Biochemist: Which two proteins are we looking at?

Structural biologist: The target is the regulatory protein GemA from a Hyphomicrobiales bacterium, possibly just one domain of it: MARDALLAQIHIAKKEVGMDDDTYRLFLENTTGRTSSKGMSDRMKRSVITAFKDKGWKPSTRKKSAKQRYIPKANDARARMIFGLWTELGKLGGLDKPNRAGLFSFCRRMTKERHAPDGIDNPDWLTENEDFDSIIIPLKRMIERRELEILNK

The starting design is a 90-residue minibinder: MREFVKRELMRLISGVRDPESQKVLRDFVDDYFRDEDEEIDYEEAASSLMMLILLLMARNPDLSPETRRQLRNLHRRVKELQEFVRRLMQ

Biochemist: Where does it sit?

Structural biologist: Binder helices 2 and 3 lie against the target's first helix, around Leu7, Ala8, His11 and Ile12. Helix 2 also reaches target Tyr24, Arg25 and the loop around Ser37, while helices 3 and 4 meet the target's C-terminal end. All the structures and binding effects here are computed from models, not measured.

Biochemist: In which direction does the binder edit pair Arg68Lys/Arg72Met push predicted binding?

Structural biologist: Downward. Both arginines lie in helix 4 and hydrogen-bond to the target's backbone, Arg68 at Ile150 and Lys153, Arg72 at Leu151. The variant has no reliable placement on the target. Lysine offers fewer hydrogen-bond donors and methionine's side chain none, which may matter, but I can't separate the edits. The starting design remains the current lead.

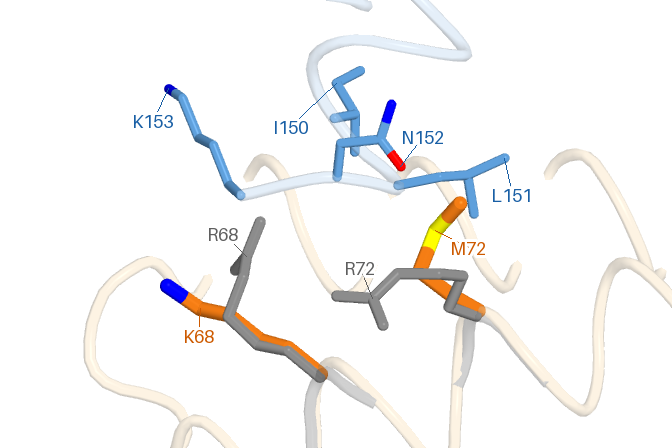
Arg68Lys/Arg72Met laid onto the earlier pose near target Ile150, Leu151 and Lys153, with old side chains gray, new ones orange and target residues blue. In every panel, a dashed line is a polar contact in that particular model; only those that persist from model to model count as bonds in the text.

Biochemist: Is Leu55Gln expected to be good or bad for binding?

Structural biologist: Bad. Leu55, in helix 3, nestles against target Ala8, Gln9 and Ile12. With glutamine, the model finds no convincing arrangement, probably because a polar amide suits this largely nonpolar patch poorly. Leucine stays.

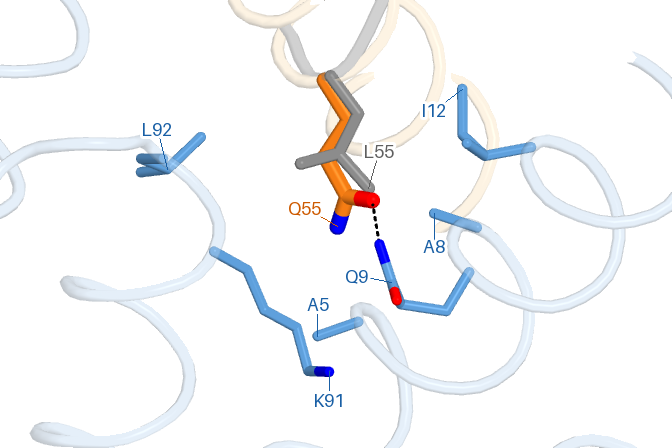
Leu55Gln beside target Ala8, Gln9 and Ile12.

Biochemist: Could Ser47Asn weaken the interaction?

Structural biologist: Unlikely; it is predicted to stay similar. This helix 3 serine touches target Asp4, and asparagine touches Arg3 instead. One peripheral contact seems as useful as the other, so the current lead stands.

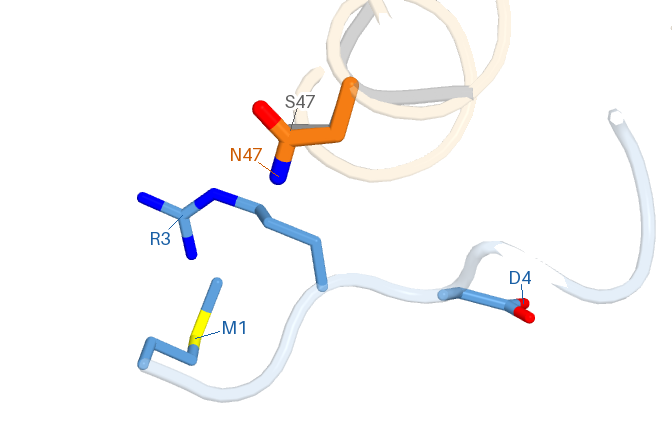
Ser47Asn near target Arg3 and Asp4.

Biochemist: Does Leu52Phe/Arg68Lys strengthen or weaken the modelled complex?

Structural biologist: It weakens it, and we drop it. Leu52, in helix 3, fits against target Ala8, His11 and Ile12, but the variant's position is uncertain. A phenyl ring may be too bulky there. However, Arg68Lys also appeared in the earlier weakened pair, so phenylalanine may not be responsible.

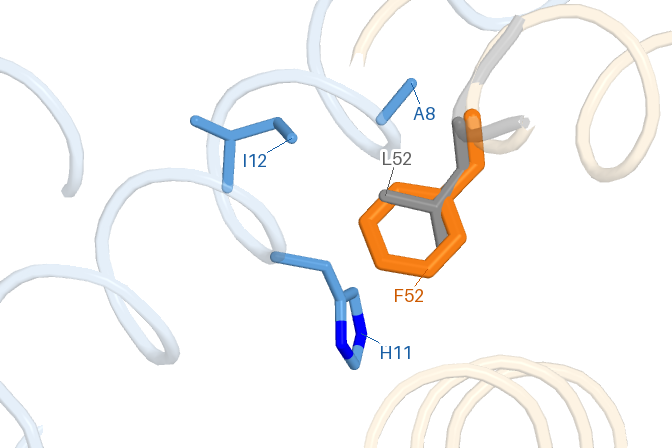
Leu52Phe beside target Ala8, His11 and Ile12.

Biochemist: Which way does Ser47Asp move predicted binding?

Structural biologist: Nowhere; it stays put. Aspartate gives up serine's contact with target Asp4 and finds no lasting partner, while binder Glu44 gains a salt bridge to target Lys38. Position 47 seems tolerant of small polar residues. The current lead is unchanged.

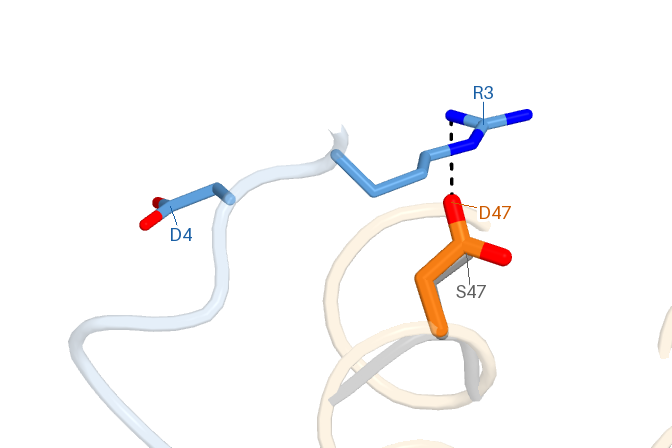
Ser47Asp near target Arg3 and Asp4.

Biochemist: Good or bad for predicted binding: Glu38Arg/Ala58Leu?

Structural biologist: Neither, so it isn't kept. The binder's loop residue Glu38 loses its salt bridge to target Arg34. In helix 3, Leu58 retains alanine's contact with target Ile150 and adds Leu92. Binder Asp31 also loses its salt bridge to target Arg25. Extra packing and lost charge pairs may cancel out.

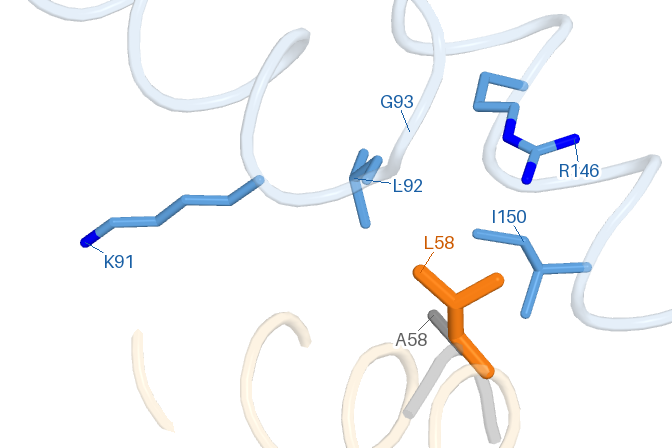
Ala58Leu near target Leu92, Arg146 and Ile150.

Biochemist: Could Ala58Glu weaken the interaction?

Structural biologist: Unlikely; the prediction is that it strengthens it. Alanine touches only target Ile150, whereas glutamate lies against Leu92 and forms a salt bridge with Arg146. Leucine also reached Leu92, so the charge pair is the likelier explanation, although leucine came with another edit. This becomes the current lead.

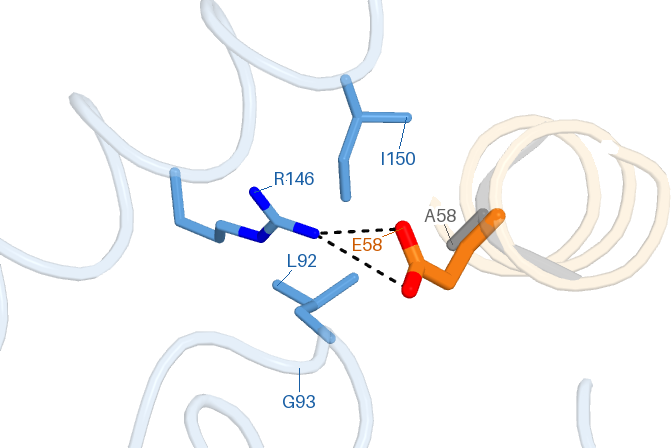
Ala58Glu near target Leu92, Arg146 and Ile150.

Biochemist: Is Phe28Asn predicted to strengthen or weaken the complex?

Structural biologist: To weaken it. Phe28, in helix 2, rests on target His11. With asparagine, the binder has no dependable docking position. A small polar side chain presumably can't replace the ring's broad surface, so phenylalanine stays.

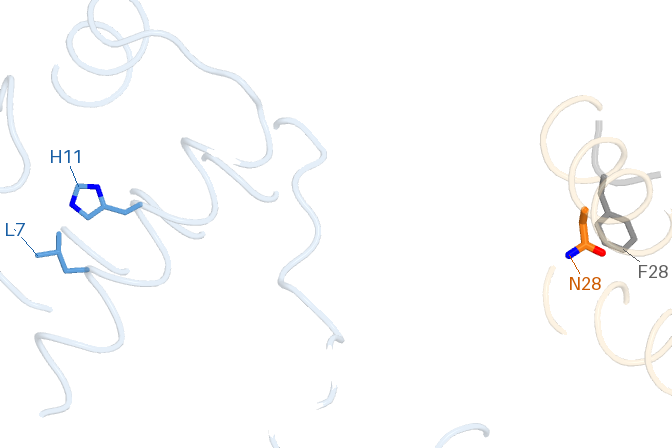
Phe28Asn beside target Leu7 and His11.

Biochemist: In which direction does Arg59Asp push binding in the model?

Structural biologist: Downward. From the end of helix 3, Arg59 leans on target Ile12, pairs with Glu16 and hydrogen-bonds to the backbone of Lys58 and Pro59. The variant can't be placed with confidence. Aspartate is short, can't donate those bonds and would probably repel Glu16. We keep arginine.

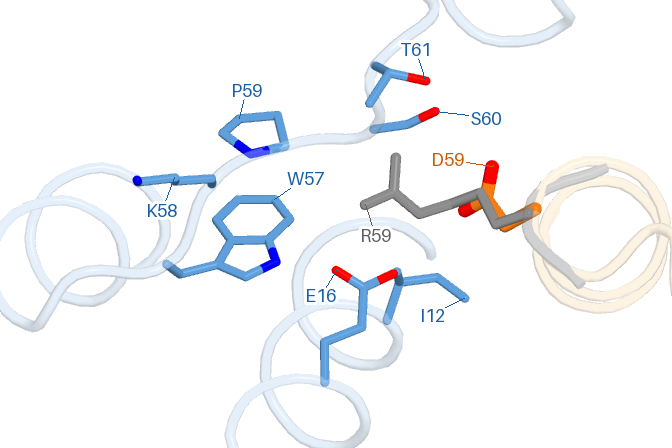
Arg59Asp near target Ile12, Glu16, Lys58 and Pro59.

Biochemist: Would Phe28Tyr be good or bad for binding?

Structural biologist: Neither, by the prediction. Tyrosine lies against target His11 just as phenylalanine does, and its hydroxyl gains no partner. Set beside the asparagine result, this suggests the aromatic ring is what counts. The current lead stands.

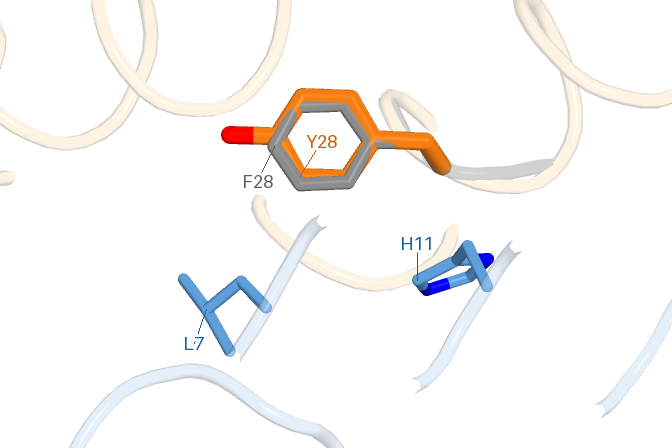
Phe28Tyr beside target Leu7 and His11.

Biochemist: Might Met51Asp weaken the interaction?

Structural biologist: Unlikely; it is expected to strengthen it. Met51, in helix 3, touches target Ala8 and Glu88, while aspartate touches Ala5 and the binder shifts. Binder Leu55 regains contact with target Gln9, and binder Lys23 moves away from the like-charged target Lys14. The aspartate's own contact hardly explains the gain, so the repositioning may be responsible. This is now the current lead.

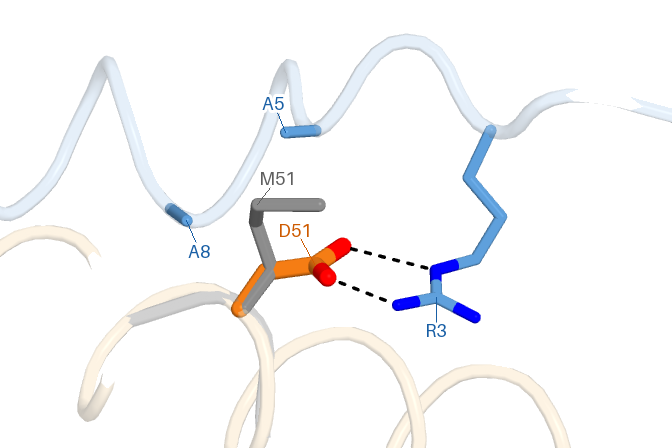
Met51Asp near target Arg3, Ala5 and Ala8, with the old binder laid onto the new pose.

Biochemist: Does Asp27Glu strengthen or weaken the predicted complex?

Structural biologist: It does neither. The binder shifts, but either acid at this helix 2 position forms a salt bridge with target Lys14. A flexible lysine can probably accommodate both lengths. Aspartate stays.

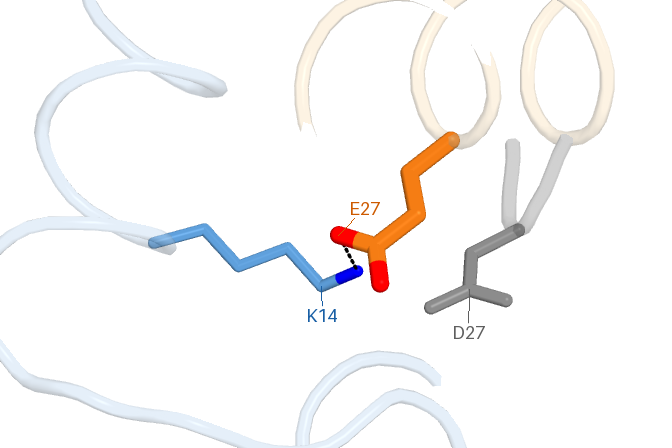
Asp27Glu beside target Lys14.

Biochemist: Where does Tyr32Trp/Arg69Lys take predicted binding?

Structural biologist: Sharply downward, so it is discarded. In helix 2, tryptophan keeps tyrosine's contacts with target Leu7 and Lys38. In helix 4, lysine loses arginine's contact with target Thr127. The binder shifts, and its Asp31 loses hydrogen bonds to target His11 and Tyr24. The larger ring may displace its neighbor, though neither edit is isolated.

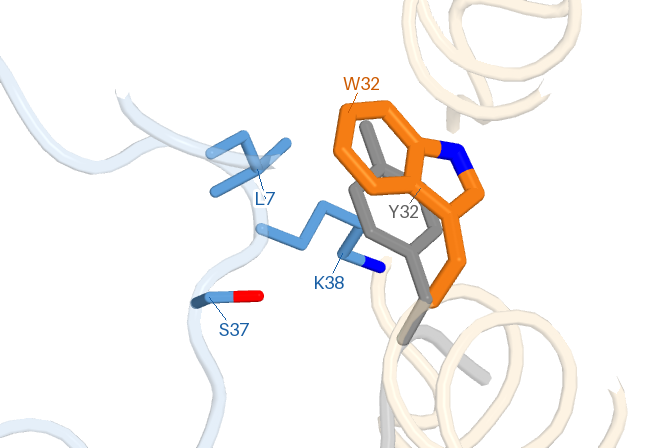
Tyr32Trp near target Leu7, Ser37 and Lys38.

Biochemist: Good or bad for modelled binding: Asp31Asn?

Structural biologist: Very bad. Asp31, in helix 2, hydrogen-bonds to target His11, Tyr24 and Ser37, including the Ser37 backbone, and forms a salt bridge with Arg25. Asparagine still touches His11 and Tyr24, but the binder moves and that network gives way to a hydrogen bond with target Asp21. The two side chains are nearly the same size, so the charge and paired acceptor oxygens appear crucial. We keep aspartate.

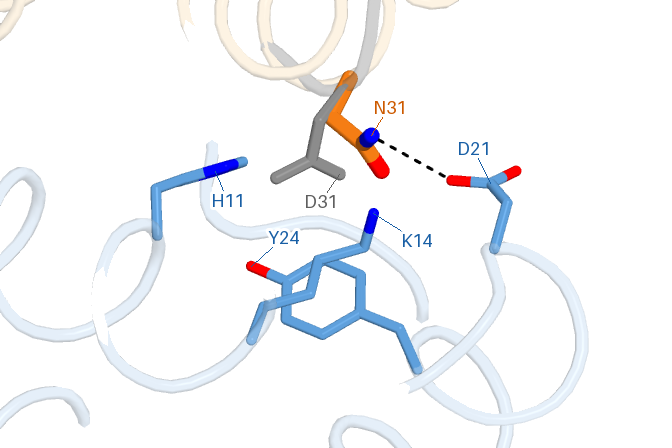
Asp31Asn near target His11, Asp21 and Tyr24, with the old binder laid onto the new pose.

Biochemist: Could Asp35His/Leu54Lys weaken the interaction?

Structural biologist: Unlikely; the model has it strengthening. In the loop after helix 2, Asp35 has no stable target partner, whereas histidine hydrogen-bonds to target Thr35. At position 54 in helix 3, neither leucine nor lysine holds a consistent contact here. The new bond may help, but I can't credit either edit alone. Both enter the current lead.

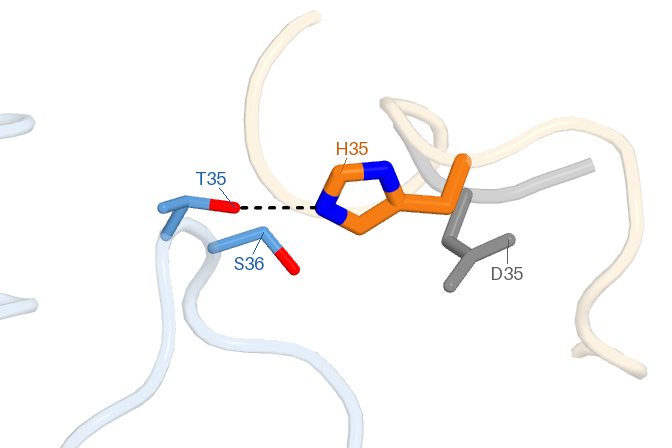
Asp35His near target Thr35 and Ser36.

Biochemist: Is Val24Ala/His35Asp expected to strengthen or weaken the complex?

Structural biologist: Neither, and the current lead stands. Alanine in helix 2 keeps valine's contact with target Lys15. Restoring aspartate removes the bond to target Thr35, while binder Arg59 gains packing with target Pro59 and Ser60. Either something compensates, or the histidine's bond contributes little.

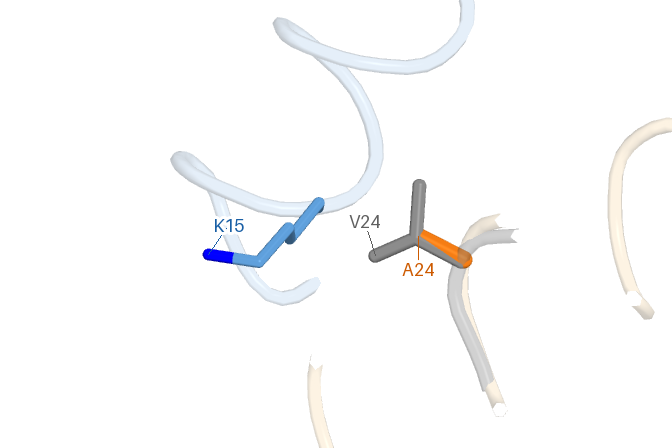
Val24Ala beside target Lys15, with the old binder laid onto the new pose.

Biochemist: In which direction does Arg34Tyr/Ser47Asn/Lys79Glu push predicted binding?

Structural biologist: Upward. Binder Arg34, at the end of helix 2, lies against target Arg25 and Ser36, putting positive charges close together. Tyrosine keeps both contacts without that repulsion. Ser47 only grazes target Arg3, and asparagine has no lasting contact; nor does either residue at position 79 in helix 4. Since Ser47Asn was neutral earlier, tyrosine is a plausible cause, though it isn't isolated. All three edits join the current lead.

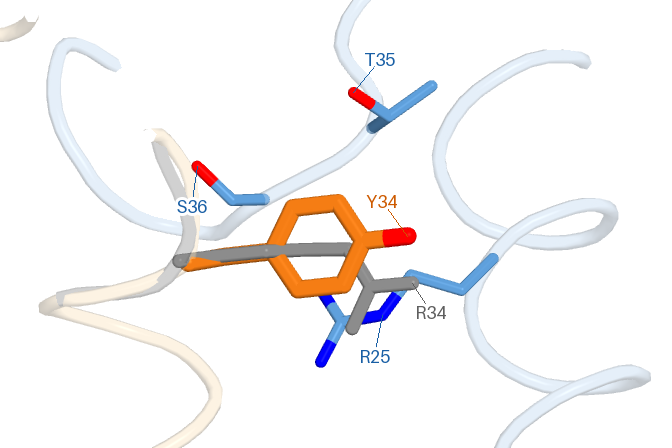
Arg34Tyr near target Arg25, Thr35 and Ser36, with the old binder laid onto the new pose.

Biochemist: Is Asp31Glu/Asp41Trp predicted to be good or bad for binding?

Structural biologist: Very bad, and it is set aside. No trustworthy arrangement of the complex emerges. Binder Asp41, in a loop, only brushes target Lys38, while Asp31 holds the network with target His11, Tyr24, Arg25 and Ser37. Glutamate keeps the charge but may overshoot those partners. The bulky tryptophan could also contribute.

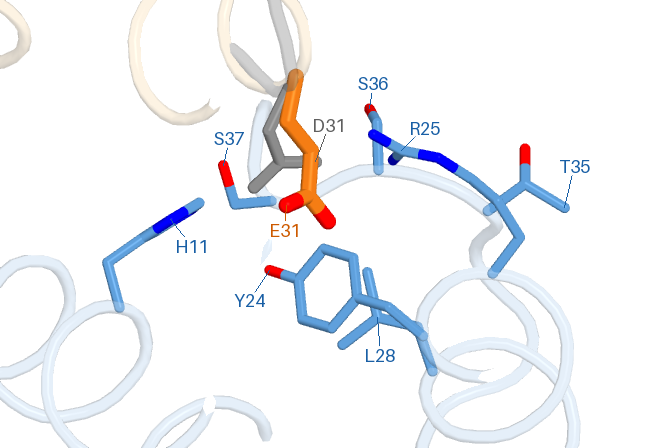
Asp31Glu laid onto the earlier pose near target His11, Tyr24, Arg25 and Ser37.

Biochemist: So which design comes out best overall?

Structural biologist: The one carrying Arg34Tyr/Asp35His/Ser47Asn/Met51Asp/Leu54Lys/Ala58Glu/Lys79Glu. It is predicted to bind far better than the starting design, and its interface is modelled with confidence. Its sequence is: MREFVKRELMRLISGVRDPESQKVLRDFVDDYFYHEDEEIDYEEAANSLMDLIKLLMERNPDLSPETRRQLRNLHRRVEELQEFVRRLMQ

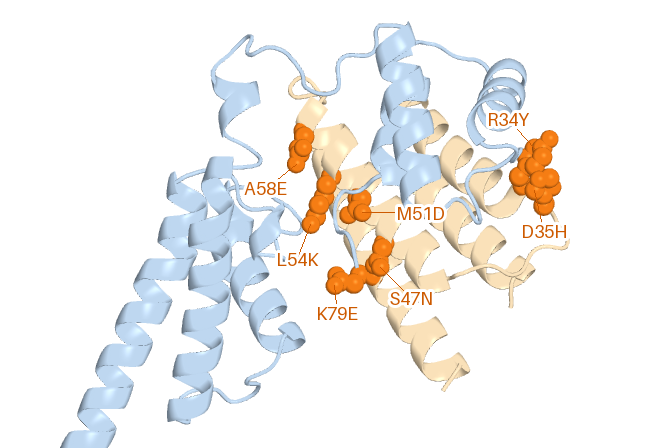
The final complex, with the target pale blue, the binder pale orange and side chains that differ from the start as orange spheres.

Biochemist: Do the earlier contacts all survive?

Structural biologist: No. Binder Glu58 no longer pairs with target Arg146, and the contacts with the target's C-terminal end are gone. Instead, binder Lys54, Met57, Arg72 and His75 gather around target Trp125, and binder Arg76 pairs with target Asp121. That side of the interface varies between models, so I'd rely on it less.

Biochemist: What does this target want from a binder, then?

Structural biologist: The predictions favor aspartate at binder position 31, meeting target His11, Tyr24, Arg25 and Ser37. They favor an aromatic ring at 28 against target His11, leucine at 55 and probably 52 against target Ala8 and Ile12, and arginine at 59 for target Glu16 and the nearby backbone. Either acid serves at 27, opposite target Lys14, and 47 tolerates small polar residues. Aspartate at 51 and glutamate at 58 are favored too, for less certain reasons.

The predictions argue against neutralizing Asp31, reversing the charge at 59, or putting polar amides at 28 or 55. More tentatively, since these edits came in combination, avoid enlarging binder residues 31, 32 or 52, swapping Arg68 for lysine, or placing a positive charge beside target Arg25.